The target was the head-tail joining protein.

Target sequence: MLTVEEIKNNLRIDYDEDDTYLEMLLGAAQLYILGSIEVTVLPDDPKTNTLVFMLVSLWYENRVPATNALQQQVPFTITAMIHQLRGLTHGEYQNIQAESADNTTSDDTLTKRVL

Starting minibinder sequence: SNLTFEQFKRLAMRAMINLYNAFGDGESLERPKRELLAIARAMRAAFAADDERRRIVDENLRYYRLFVRYLEKQRQ

Predicted structure:
């Protein structure tokens, strides 16, 4: 389970004044994920800790009150993570642009044009 | 070279998923990391003159970098 100390280390926070706030955001992130992927227990998976870290980081940086966190819209980077974790917990991988043969081929072609 | 904003978004999200899966599967992060950042840079370049879209891209690029840094630290 991700801890406030691990979050602080990764965000390079070297003071204690925000510890209670970070604890509240950590709890809010766990509830956000439970609701978003529709489970009663968080998956025991490294991807879960990654998503918790990213949510806490988002809300901490923007000083979102912990009571408002559950209602926040998230950047599409985090949306992608939520959708992938949801797929794992329900026994399948999911892509936001879940493949049809035509769409998958088009995306591969577009990626080659970018790279 | 004339991808729409939504096409770039779709490519970036697919690349995010590939990186996230590579991490979870214990696979090398190098190729999916390079692909994600190349797509993000191309997106930033393509919409540099569009203030609204540039702001969205800059926000997500910041989270891409934080995400990559976090994943690499977990491997080390």
């Amino acid at each position: 389970m991700l801890t406030v100390e691990e979050i602080k280390n990764n965000l390079r926070i070297d003071y204690d004044e925000d510890d209670t706030y970070l604890e509240m955001l950590l709890g809010a992130a766990q509830l956000y994920i439970l609701g978003s992927i529709e489970v009663t227990v968080l998956p025991d998976d490294p991807k879960t800790n990654t998503l918790v870290f990213m949510l806490v980081s988002l809300w901490y940086e923007n000083r979102v009150p912990a009571t408002n966190a559950l209602q926040q819209q998230v950047p599409f980077t985090i949306t992608a993570m939520i959708h992938q974790l949801r797929g794992l917990t329900h026994g399948e991988y999911q892509n936001i642009q879940a493949e049809s043969a035509d769409n998958t081929t088009s995306d591969d072609t577009l990626t080659k044009r970018v790279l | 070279s004339n991808l729409t904003f939504e096409q770039f978004k779709r490519l970036a999200m697919r690349a995010m998923i590939n990186l996230y899966n590579a991490f979870g599967d214990g696979e090398s992060l190098e190729r999916p990391k390079r692909e994600l950042l190349a797509i993000a840079r191309a997106m930033r370049a393509a919409f540099a003159a569009d203030d609204e879209r540039r702001r969205i891209v800059d926000e997500n690029l910041r989270y891409y970098r934080l995400f990559v840094r976090y994943l690499e630290k977990q491997r080390q």

All structures and binding effects described here were computed, and none was measured experimentally.

The first mutant carried p.Ile17Ala in binder helix 1, where isoleucine had rested against target Gln84. With this substitution, the binder was expected to bind far more tightly than the starting design. Alanine still reached Gln84, and binder Asn60 gained a hydrogen bond to the backbone of target Phe76, suggesting that the smaller side chain allowed closer seating. This became the running best.

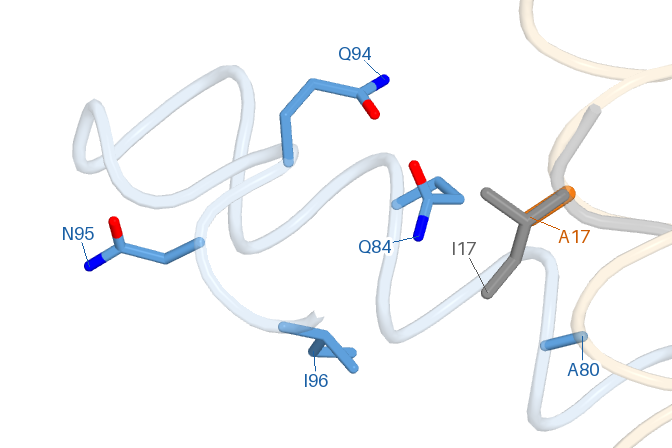
Binder p.Ile17Ala, with the old side chain in gray, the new one in orange and target residues, including Ala80 and Gln84, in blue. Throughout, dashed lines are the polar contacts of just the one model drawn; the discussion ignores those that don't recur across predictions.

In helix 3, p.Tyr63Phe replaced a tyrosine that contacted target Met54, Leu58 and Pro75 and hydrogen-bonded to Asn62. The prediction placed it about level with the running best, and it was not kept. Phenylalanine preserved the nonpolar contacts without the hydrogen bond, so the hydroxyl appeared dispensable.

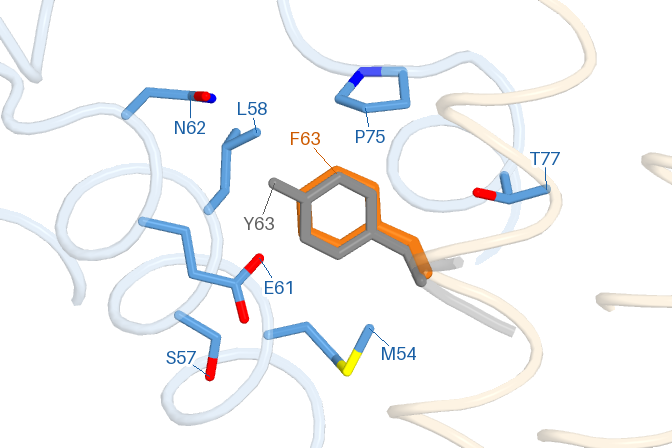
Binder p.Tyr63Phe with target Met54, Leu58, Asn62 and Pro75.

The substitution p.Ala40Leu altered a helix 2 residue with no consistent target contact. Once it was in the sequence, predicted affinity was higher. Leucine reached target Phe76, probably covering an aromatic surface beyond alanine's reach, and binder Glu35 met target Leu115. Leu40 was carried forward.

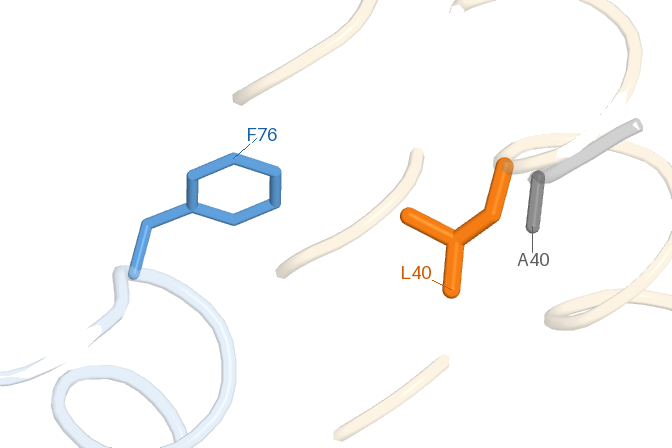
Binder p.Ala40Leu with target Phe76.

In helix 1, p.Gly24Gln replaced a glycine that grazed target Lys47. The modelled mutant engaged the target far less strongly than the running best and was discarded. Although glutamine hydrogen-bonded to Lys47, binder Asn21 lost its own bond to that residue, and binder Tyr20 and Phe23 lost contact with target Gln84 and Pro46, respectively. The added bulk may have displaced this stretch of helix.

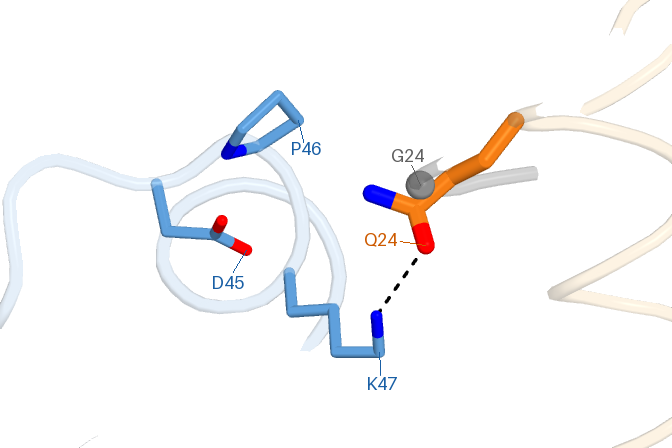
Binder p.Gly24Gln with target Asp45, Pro46 and Lys47.

The mutant p.Glu35Tyr + p.Leu71Val changed a helix 2 glutamate touching target Leu115 and a helix 3 leucine touching target Thr50. Its computed effect on binding was an improvement, and both substitutions were kept. Tyr35 lay against target Thr111 and hydrogen-bonded to it, while Val71 only brushed Thr50, which binder Tyr20 now contacted. Added contact or relieved crowding could have helped, but neither substitution was tested alone.

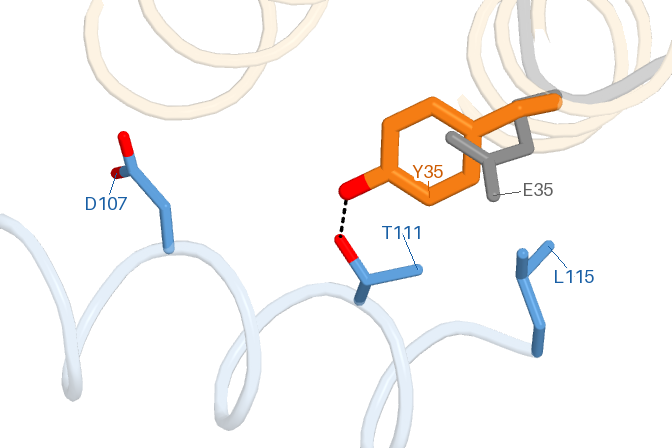
Binder p.Glu35Tyr with target Asp107, Thr111 and Leu115.

In helix 3, p.Lys73Arg replaced a lysine in marginal contact with target Asn9 and Asn10. In summary, the prediction was a neutral change, and lysine stayed. Arginine leaned on Asn9 and hydrogen-bonded to its backbone, a bond perhaps worth little at the interface edge, where water competes.

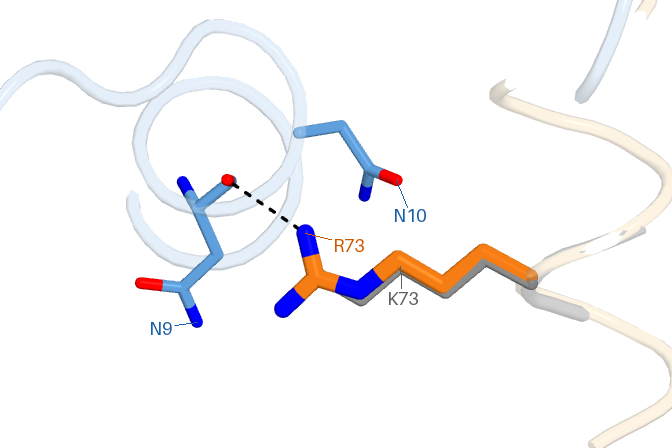
Binder p.Lys73Arg with target Asn9 and Asn10.

Next came p.Tyr20Trp + p.Tyr35Met. Tyr20 in helix 1 had nestled among target Lys47, Thr50, Met81 and Gln84, hydrogen-bonding to the Lys47 backbone, while binder Tyr35 had bonded to target Thr111. With this pair, the binder was expected to bind less tightly, and both tyrosines stayed. Trp20 kept the backbone bond, added one to Thr50 and reached target Leu85; Met35 touched target Thr111 and Leu115 without a hydrogen bond. The larger ring may have fitted poorly, but the contacts did not establish a cause.

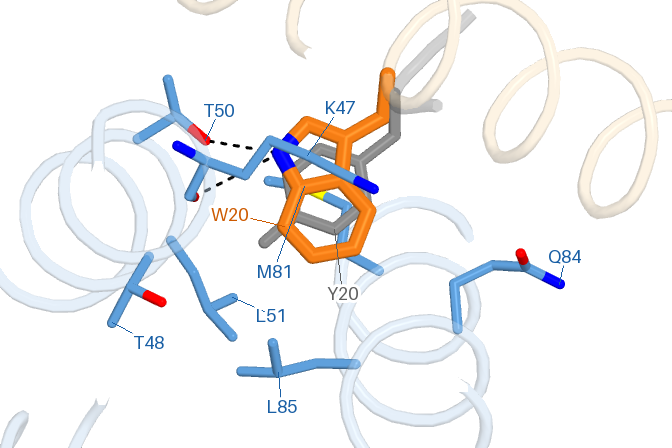
Binder p.Tyr20Trp with target Lys47, Thr50, Met81, Gln84 and Leu85.

In helix 1, p.Met13Leu + p.Arg14Val replaced a methionine spanning target Phe76, Thr79 and Ala80 and an arginine salt-bridged to target Asp107. The pair was predicted to come out behind the running best and was dropped. Leu13 no longer reached Thr79, and Val14 made no lasting target contact. Losing the charge pair was a plausible cost, although it could not be separated from the reduced packing.

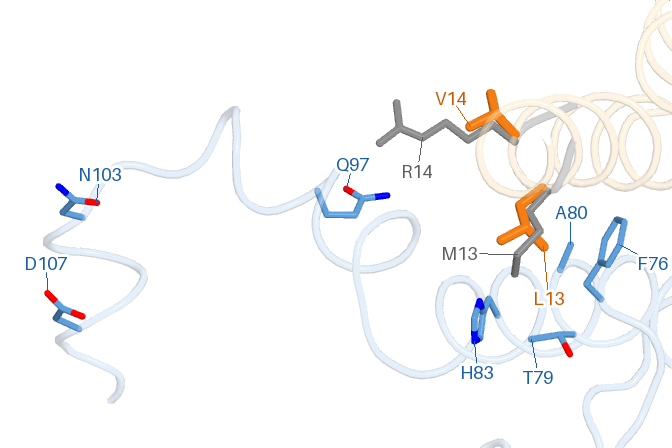
Binder p.Met13Leu + p.Arg14Val with target Phe76, Thr79, Ala80 and Asp107.

The mutant p.Met16Tyr + p.Asn60Phe altered helices 1 and 3. Met16 had contacted target Thr77, Ala80 and Met81, while Asn60 had touched target Pro75 and hydrogen-bonded to the backbone of Phe76 and Thr77 and the Thr77 side chain. With both in the sequence, predicted affinity was far lower, and neither was kept. Tyr16 retained only Thr77, and Phe60 only Phe76. The rings probably disrupted a closely fitted site, and the phenylalanine side chain could not replace the hydrogen bonds.

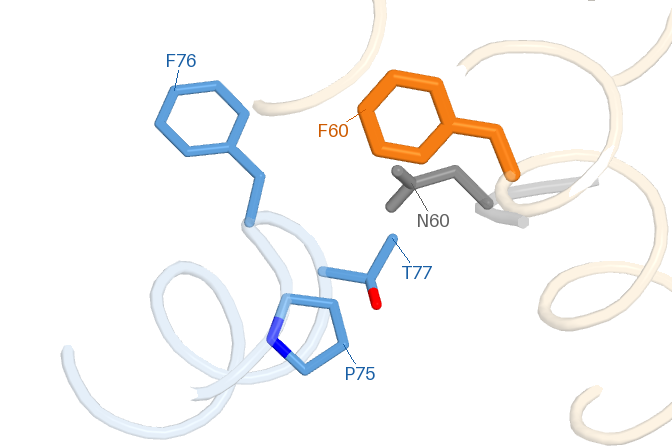
Binder p.Asn60Phe with target Pro75, Phe76 and Thr77.

The substitution p.Val71Tyr enlarged the helix 3 residue that skimmed target Thr50. In the model, this mutant engaged the target less strongly than the running best, so valine remained. Tyrosine found no stable partner on the target, suggesting that the position suited a compact side chain.

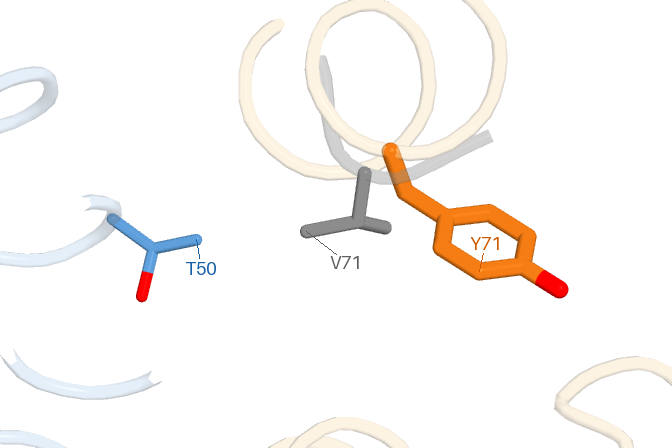
Binder p.Val71Tyr with target Thr50.

The mutant p.Tyr63Leu removed a ring that, in the running best, contacted target Met54, Leu58 and Pro75 and hydrogen-bonded to Glu61. Its computed effect on binding was neutral, and it was not adopted. Leucine held the nonpolar contacts and added target Ile78, implying that this hydrophobic patch did not require an aromatic partner.

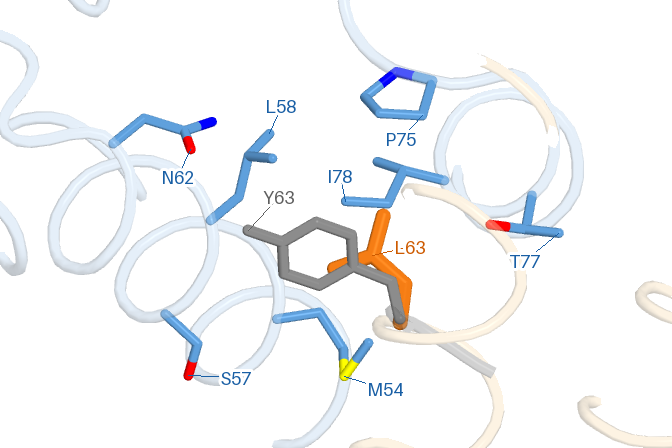
Binder p.Tyr63Leu with target Met54, Leu58, Pro75 and Ile78.

The pair p.Ser1Tyr + p.Met16Ser replaced the N-terminal loop serine, hydrogen-bonded to the backbone of target Arg113, and the methionine covering target Thr77, Ala80 and Met81. The prediction amounted to a large setback, and the pair was rejected. Tyr1 had no persistent target contact, while Ser16 bonded to the Thr77 backbone but lost Ala80 and Met81. Both Met16 replacements had thus given up the same packing, which suggested that it mattered, although neither was tested alone.

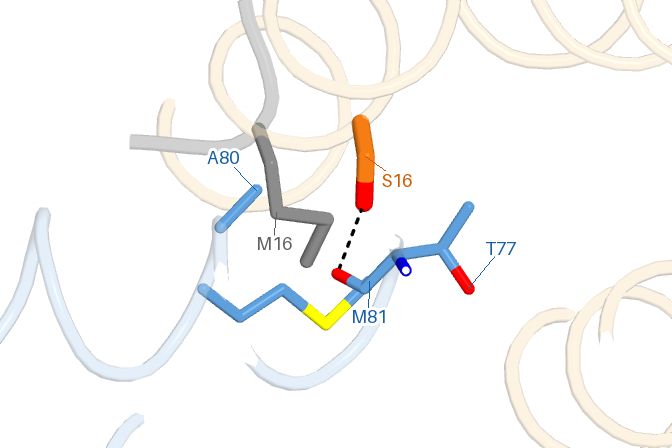
Binder p.Met16Ser with target Thr77, Ala80 and Met81.

In helix 2, p.Arg41Glu reversed the charge of a residue with no regular target partner. With it, the binder was expected to bind about as tightly, and arginine stayed. Glutamate likewise remained off the interface, which probably explained the tolerance.

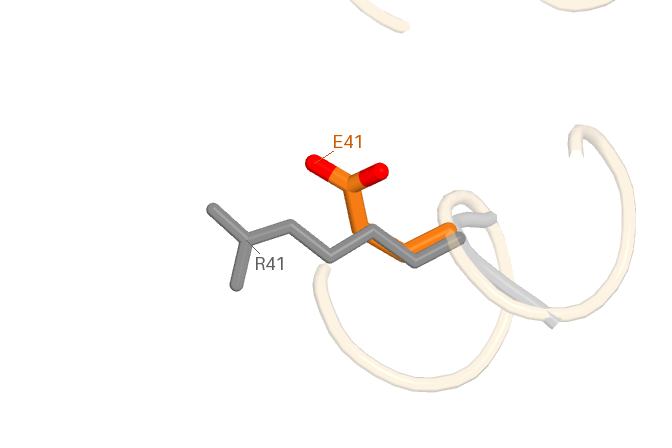
Binder p.Arg41Glu, with no target residue near enough to be drawn.

In helix 3, p.Leu66Ile replaced a leucine lying against target Phe53 and Met54. It was predicted to come out roughly level with the running best and was not kept. Isoleucine contacted only Met54, but its similar size and hydrophobicity apparently sufficed.

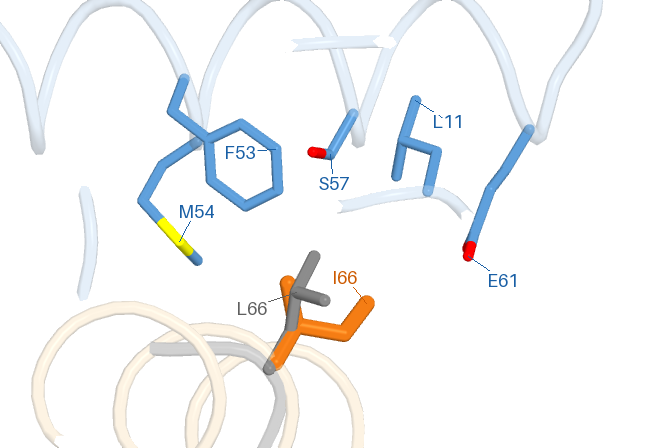
Binder p.Leu66Ile with target Phe53 and Met54.

The mutant p.Lys9Glu + p.Tyr63Gln changed a helix 1 lysine beside target Phe76 and the tyrosine engaging target Met54, Leu58, Glu61 and Pro75. Once both were present, computed affinity was essentially unchanged, and neither was carried forward. Glu9 still touched Phe76, and Gln63 retained Met54 and Pro75. Their methylene groups may have supplied enough packing despite the polar tips.

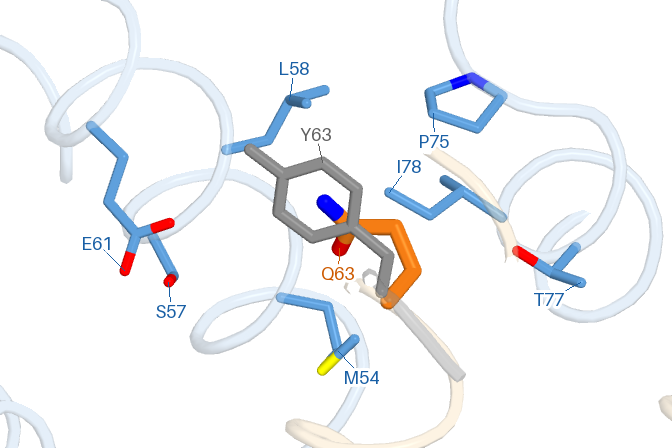
Binder p.Tyr63Gln with target Met54, Leu58, Glu61 and Pro75.

In p.Met13Gln + p.Leu66Ile, the original methionine had contacted target Phe76, Thr79 and Ala80, and the leucine target Phe53 and Met54. The modelled mutant engaged the target about as strongly as the running best, which was retained. Gln13 lost Thr79 but hydrogen-bonded to the Phe76 backbone, possibly in compensation, while Ile66 this time reached both Phe53 and Met54.

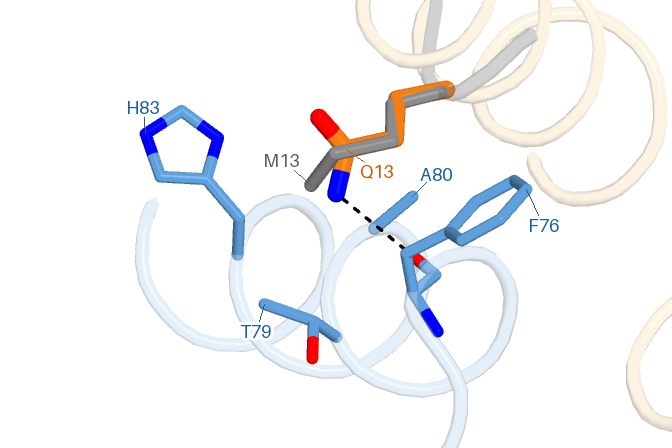
Binder p.Met13Gln with target Phe76, Thr79 and Ala80.

The substitution p.Tyr35Asn shortened the helix 2 residue that touched and hydrogen-bonded to target Thr111. Its predicted effect on binding was neutral, and tyrosine stayed. Asparagine merely grazed target Leu115, so the Thr111 contact appeared dispensable. This hinted, without proving it, that Val71 had contributed to the earlier paired gain.

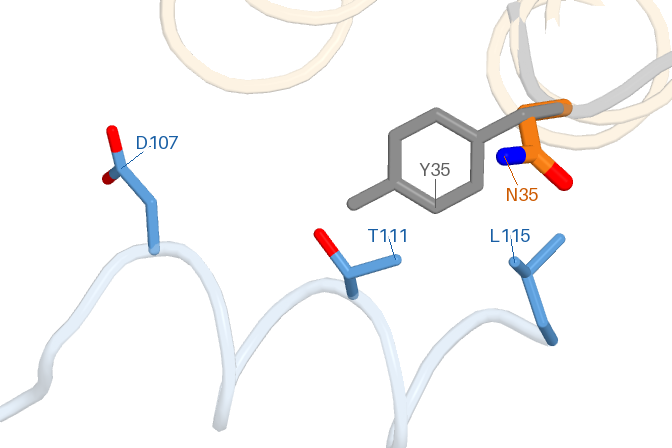
Binder p.Tyr35Asn with target Asp107, Thr111 and Leu115.

The best design overall carried p.Ile17Ala + p.Glu35Tyr + p.Ala40Leu + p.Leu71Val. Its interface was modelled with confidence, and it was predicted to bind far more tightly than the starting design.

Final sequence: SNLTFEQFKRLAMRAMANLYNAFGDGESLERPKRYLLAILRAMRAAFAADDERRRIVDENLRYYRLFVRYVEKQRQ

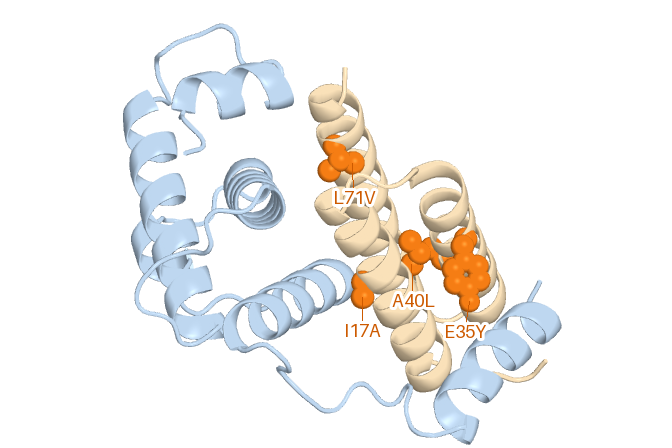
The final complex, with the target in pale blue, the binder in pale orange and side chains differing from the start as orange spheres.

Taken together, the predictions favored a close fit along the target from Phe76 to Gln84. The clearest evidence supported a small residue at binder position 17, facing Gln84, and a hydrophobic one long enough to reach Phe76 at position 40. Paired substitutions further suggested keeping the binder's flexible, nonpolar Met16, its hydrogen-bonding Asn60, its positively charged Arg14 opposite target Asp107 and, less certainly, its Tyr20. Binder positions 63 and 66 covered the patch around target Met54 and tolerated every replacement tried, while positions 9, 13, 35, 41 and 73 also allowed some variation. The predictions argued against replacing binder Gly24 with glutamine, placing a large ring at position 71, or introducing rings at positions 16 and 60 together. They also gave no advantage to new hydrogen bonds obtained at the cost of packing around binder positions 13, 16 and 24.